The target is the acyl carrier protein of Nocardioides.

Target sequence: MTSAPHDDVHADIAELLAQIIEVPVSEITPQARFVEDLAVDSLSLLELVIGIEERFGVVIPDSEVIGLVRVEDATTYVVRAAV

Starting minibinder sequence: SNDDDIEKLIDKLTDIVEKYFDKGDAEEVIKQIVDIVENNPDVLDIFAKLTKLIEKYADGDPSGIAFFYEIIIPVAAAYKVSLKDVFREYLKRR

Folding the sequences together gives this model.
Amino acid sequence: MTSAPHDDVHADIAELLAQIIEVPVSEITPQARFVEDLAVDSLSLLELVIGIEERFGVVIPDSEVIGLVRVEDATTYVVRAAV
Amino acid sequence: SNDDDIEKLIDKLTDIVEKYFDKGDAEEVIKQIVDIVENNPDVLDIFAKLTKLIEKYADGDPSGIAFFYEIIIPVAAAYKVSLKDVFREYLKRR
Repeated sequence: MTSAPHDDVHADIAELLAQIIEVPVSEITPQARFVEDLAVDSLSLLELVIGIEERFGVVIPDSEVIGLVRVEDATTYVVRAAV
Repeated sequence: SNDDDIEKLIDKLTDIVEKYFDKGDAEEVIKQIVDIVENNPDVLDIFAKLTKLIEKYADGDPSGIAFFYEIIIPVAAAYKVSLKDVFREYLKRR
């Protein structure tokens, strides 16, 4: 139907992360794992979390941050929290 | 009291390290964490040194992110600061 909010949220998150880790946004797929595929370290993930909270007006509790393995995990959290 | 809070913090950090490391390695990591916490008066200095320590032991390992957060969150709580505020201030120092 319309572009799902999920796709729009992914695009914003991918852009934030691409700036943090200095890669082309095309490398940041929904399935990409933060550590294994993108080499995201703890400080970069924390920077992403702060950027997501500011961009979307959400709070990401510590228990949710620890569970963020793939880019899509962050997107899913934001889509659910924005409802 | 502040001394009781630091003792409780060190006990909690000990338990966390023991979840992530075998006995011999855990003892070494715990000693370094205790040294950082006890010998630095400023939470930003503690944050910076703990971050470098965790990177040393956990770089490239998915569990390293969980370990980082499990360590640094109770440290921030013990010093009554927001983790995200500490991180924002840390970034200014870079």

Every structure and every change in binding described here comes from prediction, not measurement.

The first design makes the edit I65→W in the starting binder, which serves as the reference until something outperforms it. The variant's predicted affinity probably sinks below the reference. On the binder's fourth helix, I65 rests against the target's V35 and L45, a natural pairing of aliphatic side chains. With tryptophan, no reliable bound arrangement emerges, perhaps because its ring system is too large for the space. The edit is dropped.

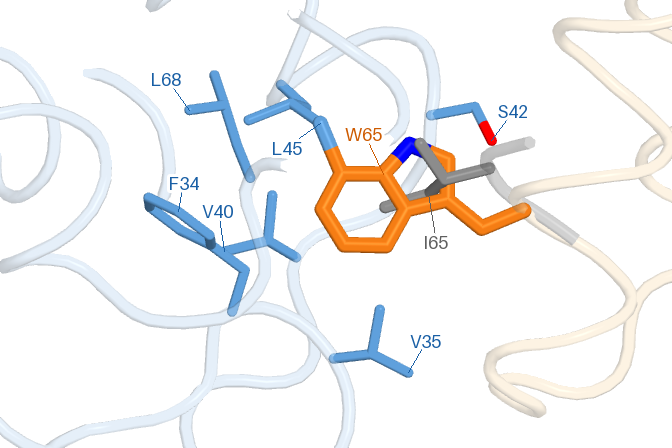
I65→W near target V35, S42 and L45, with the old side chain in gray, the new one in orange and target residues in blue. Throughout, dashed lines are the polar contacts of just the one model drawn; some don't hold up in repeat predictions, and the text doesn't count them.

Carrying K84→Y, the binder is predicted to form a weaker interaction than the reference does. K84, on the fifth helix, does double duty: it lies against target I50 and E53, and its positive tip forms a salt bridge with E53. Tyrosine offers nonpolar surface but no charge. The lost pairing is a plausible cause, although the variant cannot be placed on the target with confidence. Lysine stays.

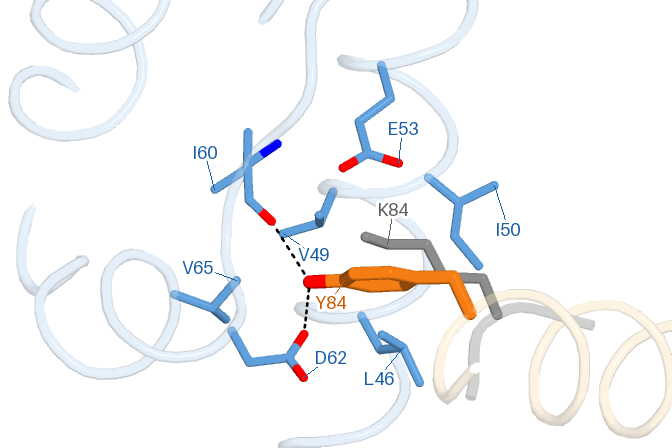
K84→Y with target I50, E53 and D62.

Against the target, the F68→Y form is expected to perform on a par with the reference. Either ring at this fourth-helix position leans on target S42, and the added hydroxyl finds no new partner. The shared aromatic ring seems to be what counts, and the reference keeps phenylalanine.

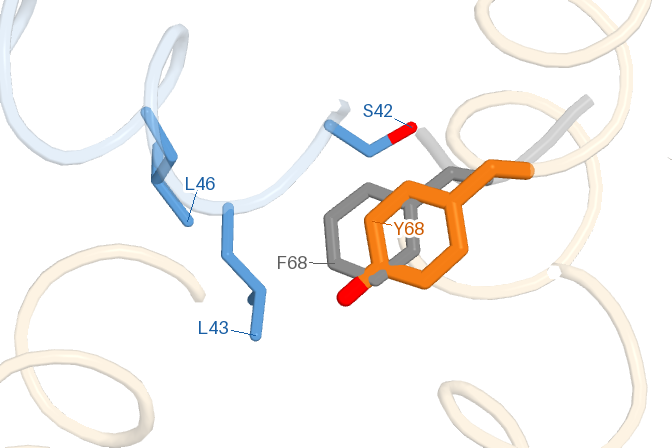
F68→Y beside target S42, L43 and L46.

For G60→N/D61→T/I65→V/V86→L, the computed call is better. In a binder loop, G60 only grazes target V35, whereas N60 hydrogen-bonds to the backbone of target A39 and V40 and rests against D41. An amide suits a target loop like this, where backbone groups can be free to pair. Binder T61 brushes target V35 just as the aspartate does, the shorter binder V65 keeps target V35 but loses L45, and position 86 makes no lasting contact either way.

Elsewhere, binder Y69 gains packing with target S42 and loses it with L46, binder F47 eases off target L43, and binder E55 no longer sits close to the similarly charged target D41. The new hydrogen bonds are an appealing explanation, but no edit is tested alone. All four enter the new reference.

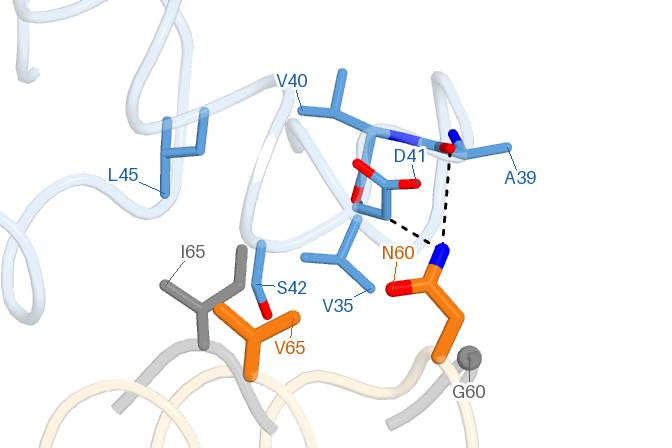
I65→V and G60→N with target V35, A39, V40, D41 and L45.

Were the binder to take on P62→A, the predicted result would be a large loss of binding. P62, early in the fourth helix, fits against target V35 and E36, and the alanine variant yields no trustworthy complex. Proline supplies both a compact nonpolar surface and a stiff backbone, and either could be what is missed. P62 is retained.

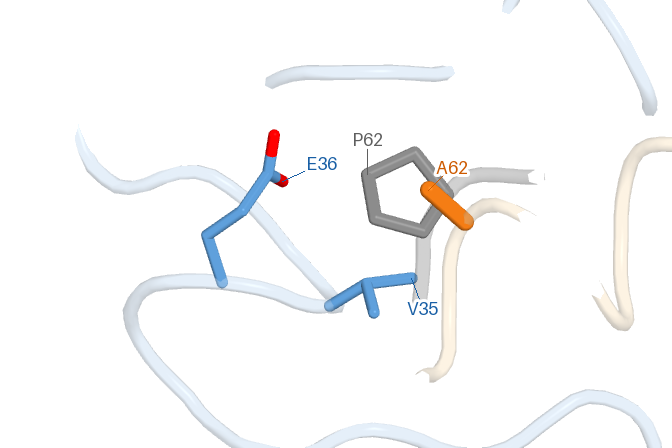
P62→A laid onto the earlier design's pose, next to target V35 and E36.

The F47→M variant's modelled affinity probably falls below the reference. F47, on the third helix, now only skims target L43, and methionine holds no steady contact. So small a difference hardly explains the result, though the ring may help support the binder's own fold. The edit is set aside.

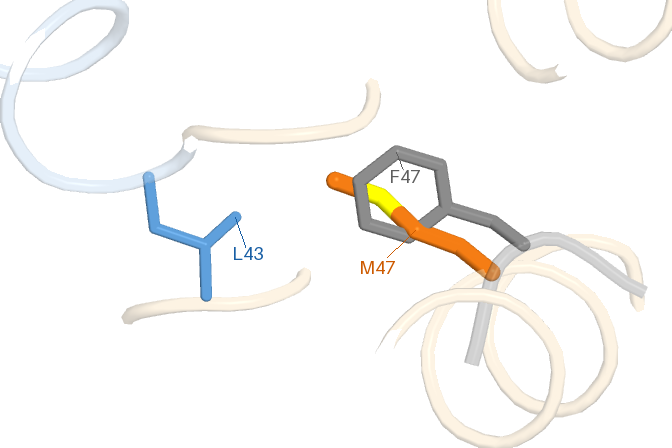
F47→M near target L43.

With R88→Y, the binder's computed interaction is far weaker than that of the reference. From the fifth helix, R88 lies along target I50 and forms a salt bridge with target E54. Tyrosine has neither arginine's flexibility nor its charge, and the variant has no dependable binding geometry. As at binder position 84, this acidic stretch of the target appears to favor a long, positive side chain. Arginine remains.

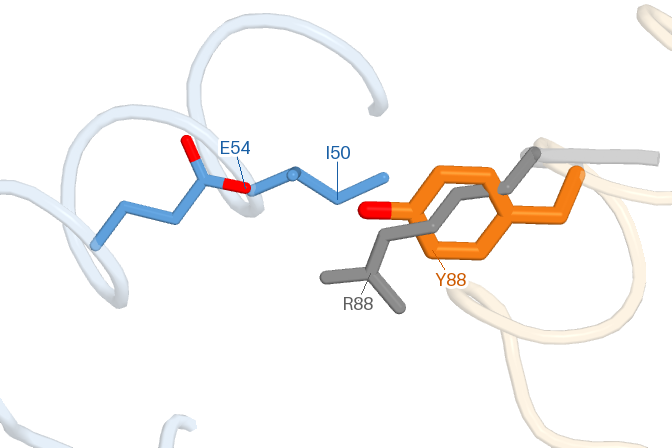
R88→Y with target I50 and E54.

The V34→K form is predicted to perform better against the target than the reference. Position 34 lies on the binder's second helix, where neither valine nor lysine consistently touches the target, so contacts do not explain the gain. Added positive charge might suit this acidic target from a distance, but that is conjecture. K34 is carried forward.

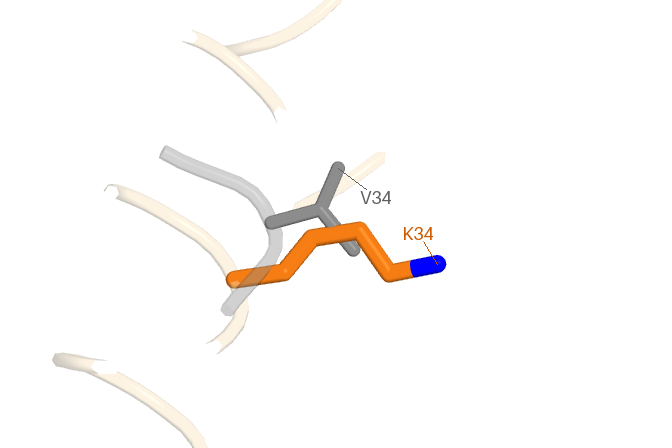
V34→K, with no target residue close enough to draw.

For Y90→F, the predicted call is worse. Y90, on the fifth helix, sits against target L43, and phenylalanine does not maintain that contact. Only the hydroxyl is removed, so it may extend the side chain's reach or help orient the ring. The reference keeps tyrosine.

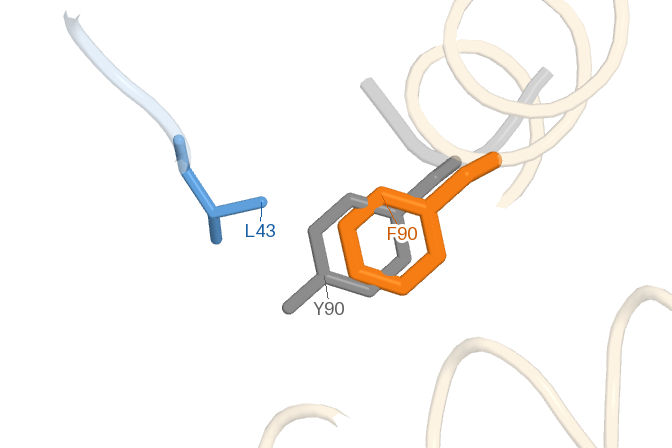
Y90→F beside target L43.

If the binder took on Y69→H, the expected result would be a steep loss of binding. In the reference, this fourth-helix tyrosine hydrogen-bonds to the backbone of target S42 and L46 while nestling among those residues and the target's V65 and I66. Histidine preserves most of the packing, and the binder's own V65 picks up target S42, but the hydrogen bonds vanish. The shorter side chain probably cannot reach the backbone from the same seat. The edit is discarded.

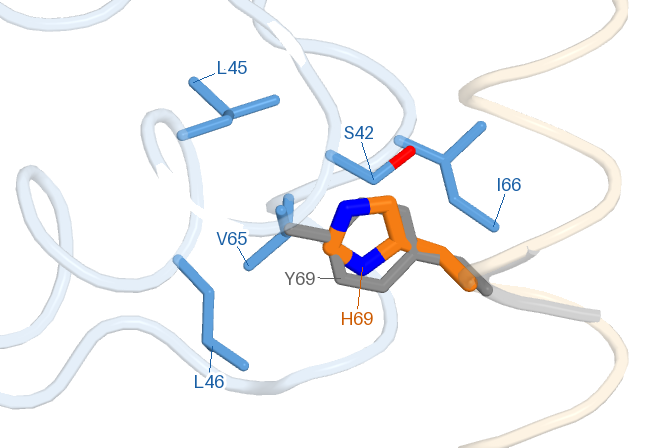
Y69→H among target S42, L46, V65 and I66.

The D4→E/E18→K/A58→M/A66→P variant's predicted affinity probably sinks far below the reference. Binder positions 4 and 18, on the first helix, and 58, in a loop, have no stable target contact before or after. Binder A66 lightly touches target I66, which the proline does not.

Across the interface, binder N60 loses its packing with target D41, binder F68 leaves target L43, and binder E55 again approaches the negative target D41. Binder F47 and V65 gain contact with target L43 and S42, respectively. A proline within the fourth helix could distort this contact-rich segment, though its effect is not isolated. None of these edits is kept.

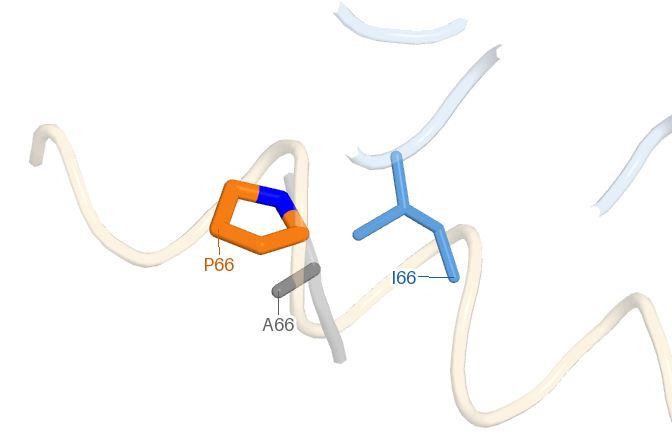
A66→P near target I66.

Carrying E55→K/T61→Y, the binder forms a much weaker modelled interaction than the reference does. On the third helix, E55 only grazes target L43, while K55 makes a salt bridge with target D41. In the binder loop, Y61 gives up threonine's faint touch on target V35, and neighboring N60 stops resting on target D41. Either edit might unsettle that loop, so a new salt bridge does not guarantee a better design. Both are dropped.

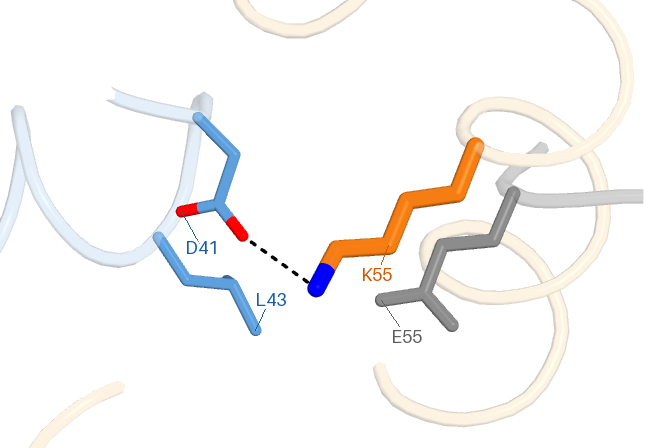
E55→K with target D41 and L43.

Against the target, the V65→P/I73→T/F87→L/Y90→L form is computed to perform far worse than the reference. On the fourth helix, P65 touches target L45 as well as V35, and T73 replaces packing against target D62 with a hydrogen bond. On the fifth, the leucines keep the partners of the rings they replace: target L43, L46, E47 and I50 for position 87, and L43 for position 90.

However, binder Y69 loses both its hydrogen bond and its packing with target S42, and binder N60 slips off target D41. Proline may strain the helix, or the leucines may cover the surface less fully, but the causes cannot be separated. The reference stands.

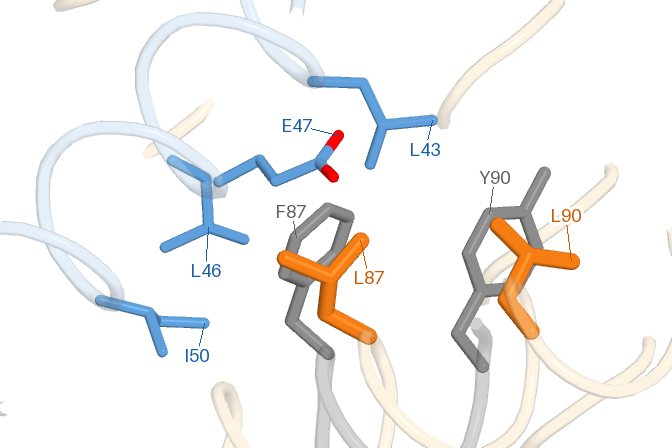
F87→L and Y90→L facing target L43, L46, E47 and I50.

For F68→N/F87→Y, the computed call is far worse. Binder N68 hydrogen-bonds to target S42 but gives up the ring's packing against target S42 and L43. Binder Y87 keeps phenylalanine's partners and adds a hydrogen bond to target E47, while binder L83 gains a backbone hydrogen bond with target D62. Such bonds compete with water and may not repay lost nonpolar contact. The pair is not adopted.

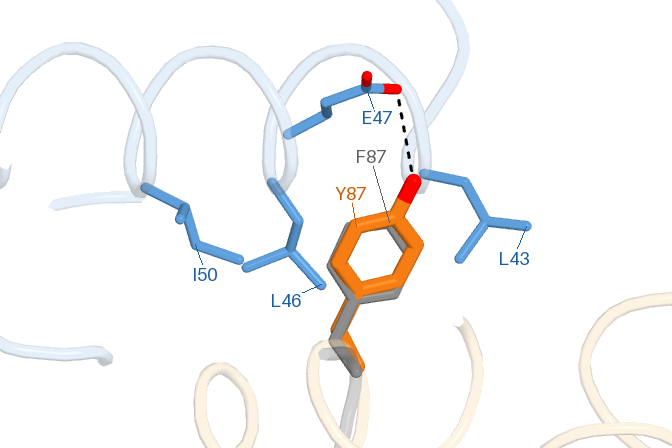
F87→Y, from the paired edits, with target L43, L46, E47 and I50.

Were the binder to take on F87→Y alone, the prediction would be essentially no change in binding. Both rings cover target L43, L46, E47 and I50, this time without the hydrogen bond. Since tyrosine is tolerated, the preceding loss probably stems from F68→N, alone or in combination. The reference keeps F87.

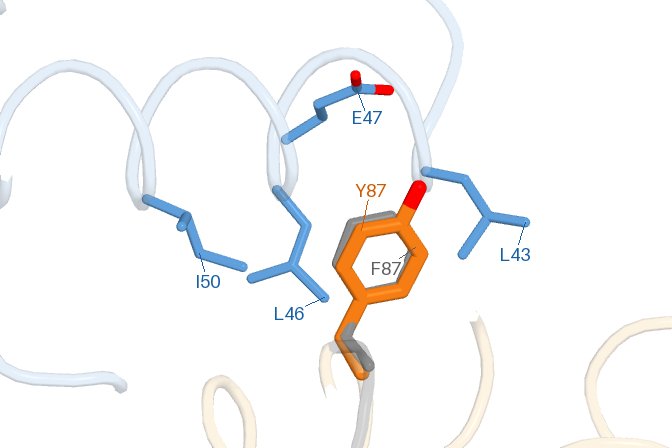
F87→Y alone, with target L43, L46, E47 and I50.

The V37→I/S63→A variant's predicted affinity probably rises above the reference. Neither position 37, on the binder's second helix, nor 63, on its fourth, holds a target contact before or after, so the interface offers no explanation. Isoleucine might fill the binder's interior better, and alanine generally favors a helix more than serine does. Both edits pass into the reference, with their separate contributions unknown.

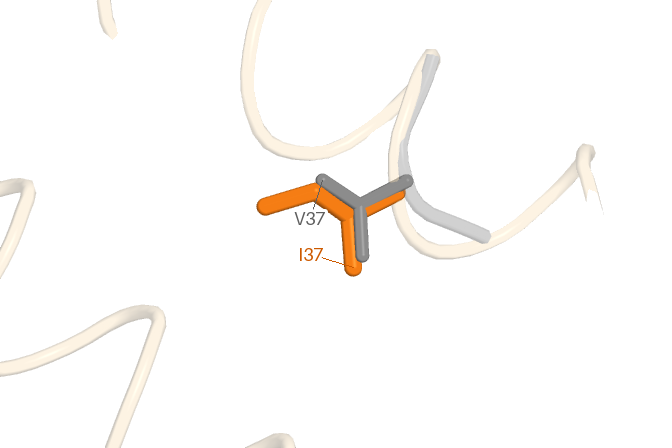
V37→I, with no target residue near enough to be shown.

With Y69→V, the binder's expected interaction is far weaker than that of the reference. Valine still meets the target's V65 and I66 but loses the packing against target S42 and the hydrogen bonds to the S42 and L46 backbone. Binder N60 also loses its bonds to target A39 and V40. Together with the histidine result, this suggests that position 69 needs tyrosine's length and hydroxyl as well as a surface for packing. Y69 stays.

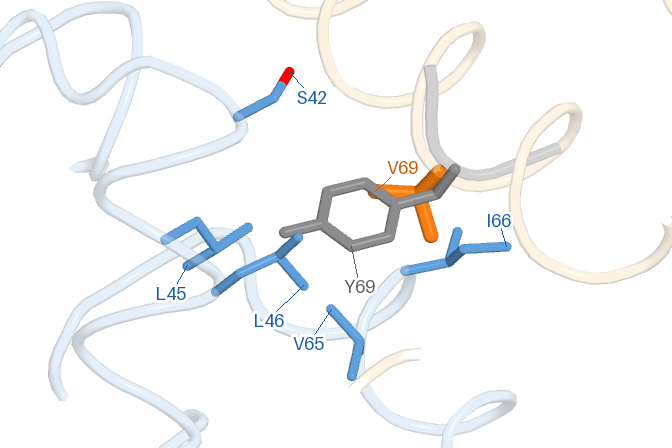
Y69→V among target S42, L46, V65 and I66.

The best design overall carries V34→K/V37→I/G60→N/D61→T/S63→A/I65→V/V86→L. It is predicted to bind far better than the starting binder, and its interface is modelled with confidence.

Final sequence: SNDDDIEKLIDKLTDIVEKYFDKGDAEEVIKQIKDIIENNPDVLDIFAKLTKLIEKYADNTPAGVAFFYEIIIPVAAAYKVSLKDLFREYLKRR

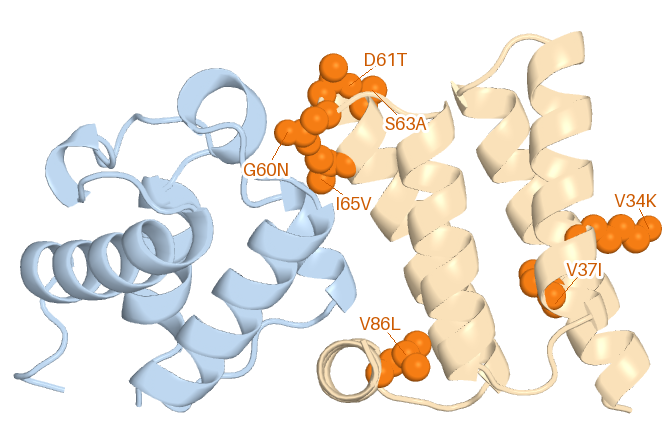
The whole final complex, with the target in pale blue, the binder in pale orange and side chains that differ from the start as orange spheres.

For this target, the predictions favor an aromatic center on the binder's fourth and fifth helices. Binder position 69 calls for tyrosine, which reaches the backbone of target S42 and L46 while touching target V65 and I66. Binder positions 68 and 87 each accept phenylalanine or tyrosine, the former position over target S42 and L43 and the latter over L43, L46, E47 and I50. Around them, binder T51 meets target L43, binder I73 meets target D62, and binder L83 meets target L46 and D62.

At one edge, the predictions favor compact nonpolar residues, binder P62 and V65, against target V35, and the best design uses the amide of binder N60 to bond with the target's loop backbone. At the other, they favor long, positive side chains: in the final model, binder K84 pairs with target E53 and D62 and bonds to the backbone of target I60, while binder R88 pairs with target E54. Edits away from the interface can also help.

The binder changes to avoid are trading those charges for tyrosine, shortening Y69, replacing P62 with alanine, putting tryptophan at 65, and making the seemingly mild swaps F47→M or Y90→F. New prolines within the fourth helix and a small polar residue at 68 also look unfavorable, though that evidence comes only from combined edits.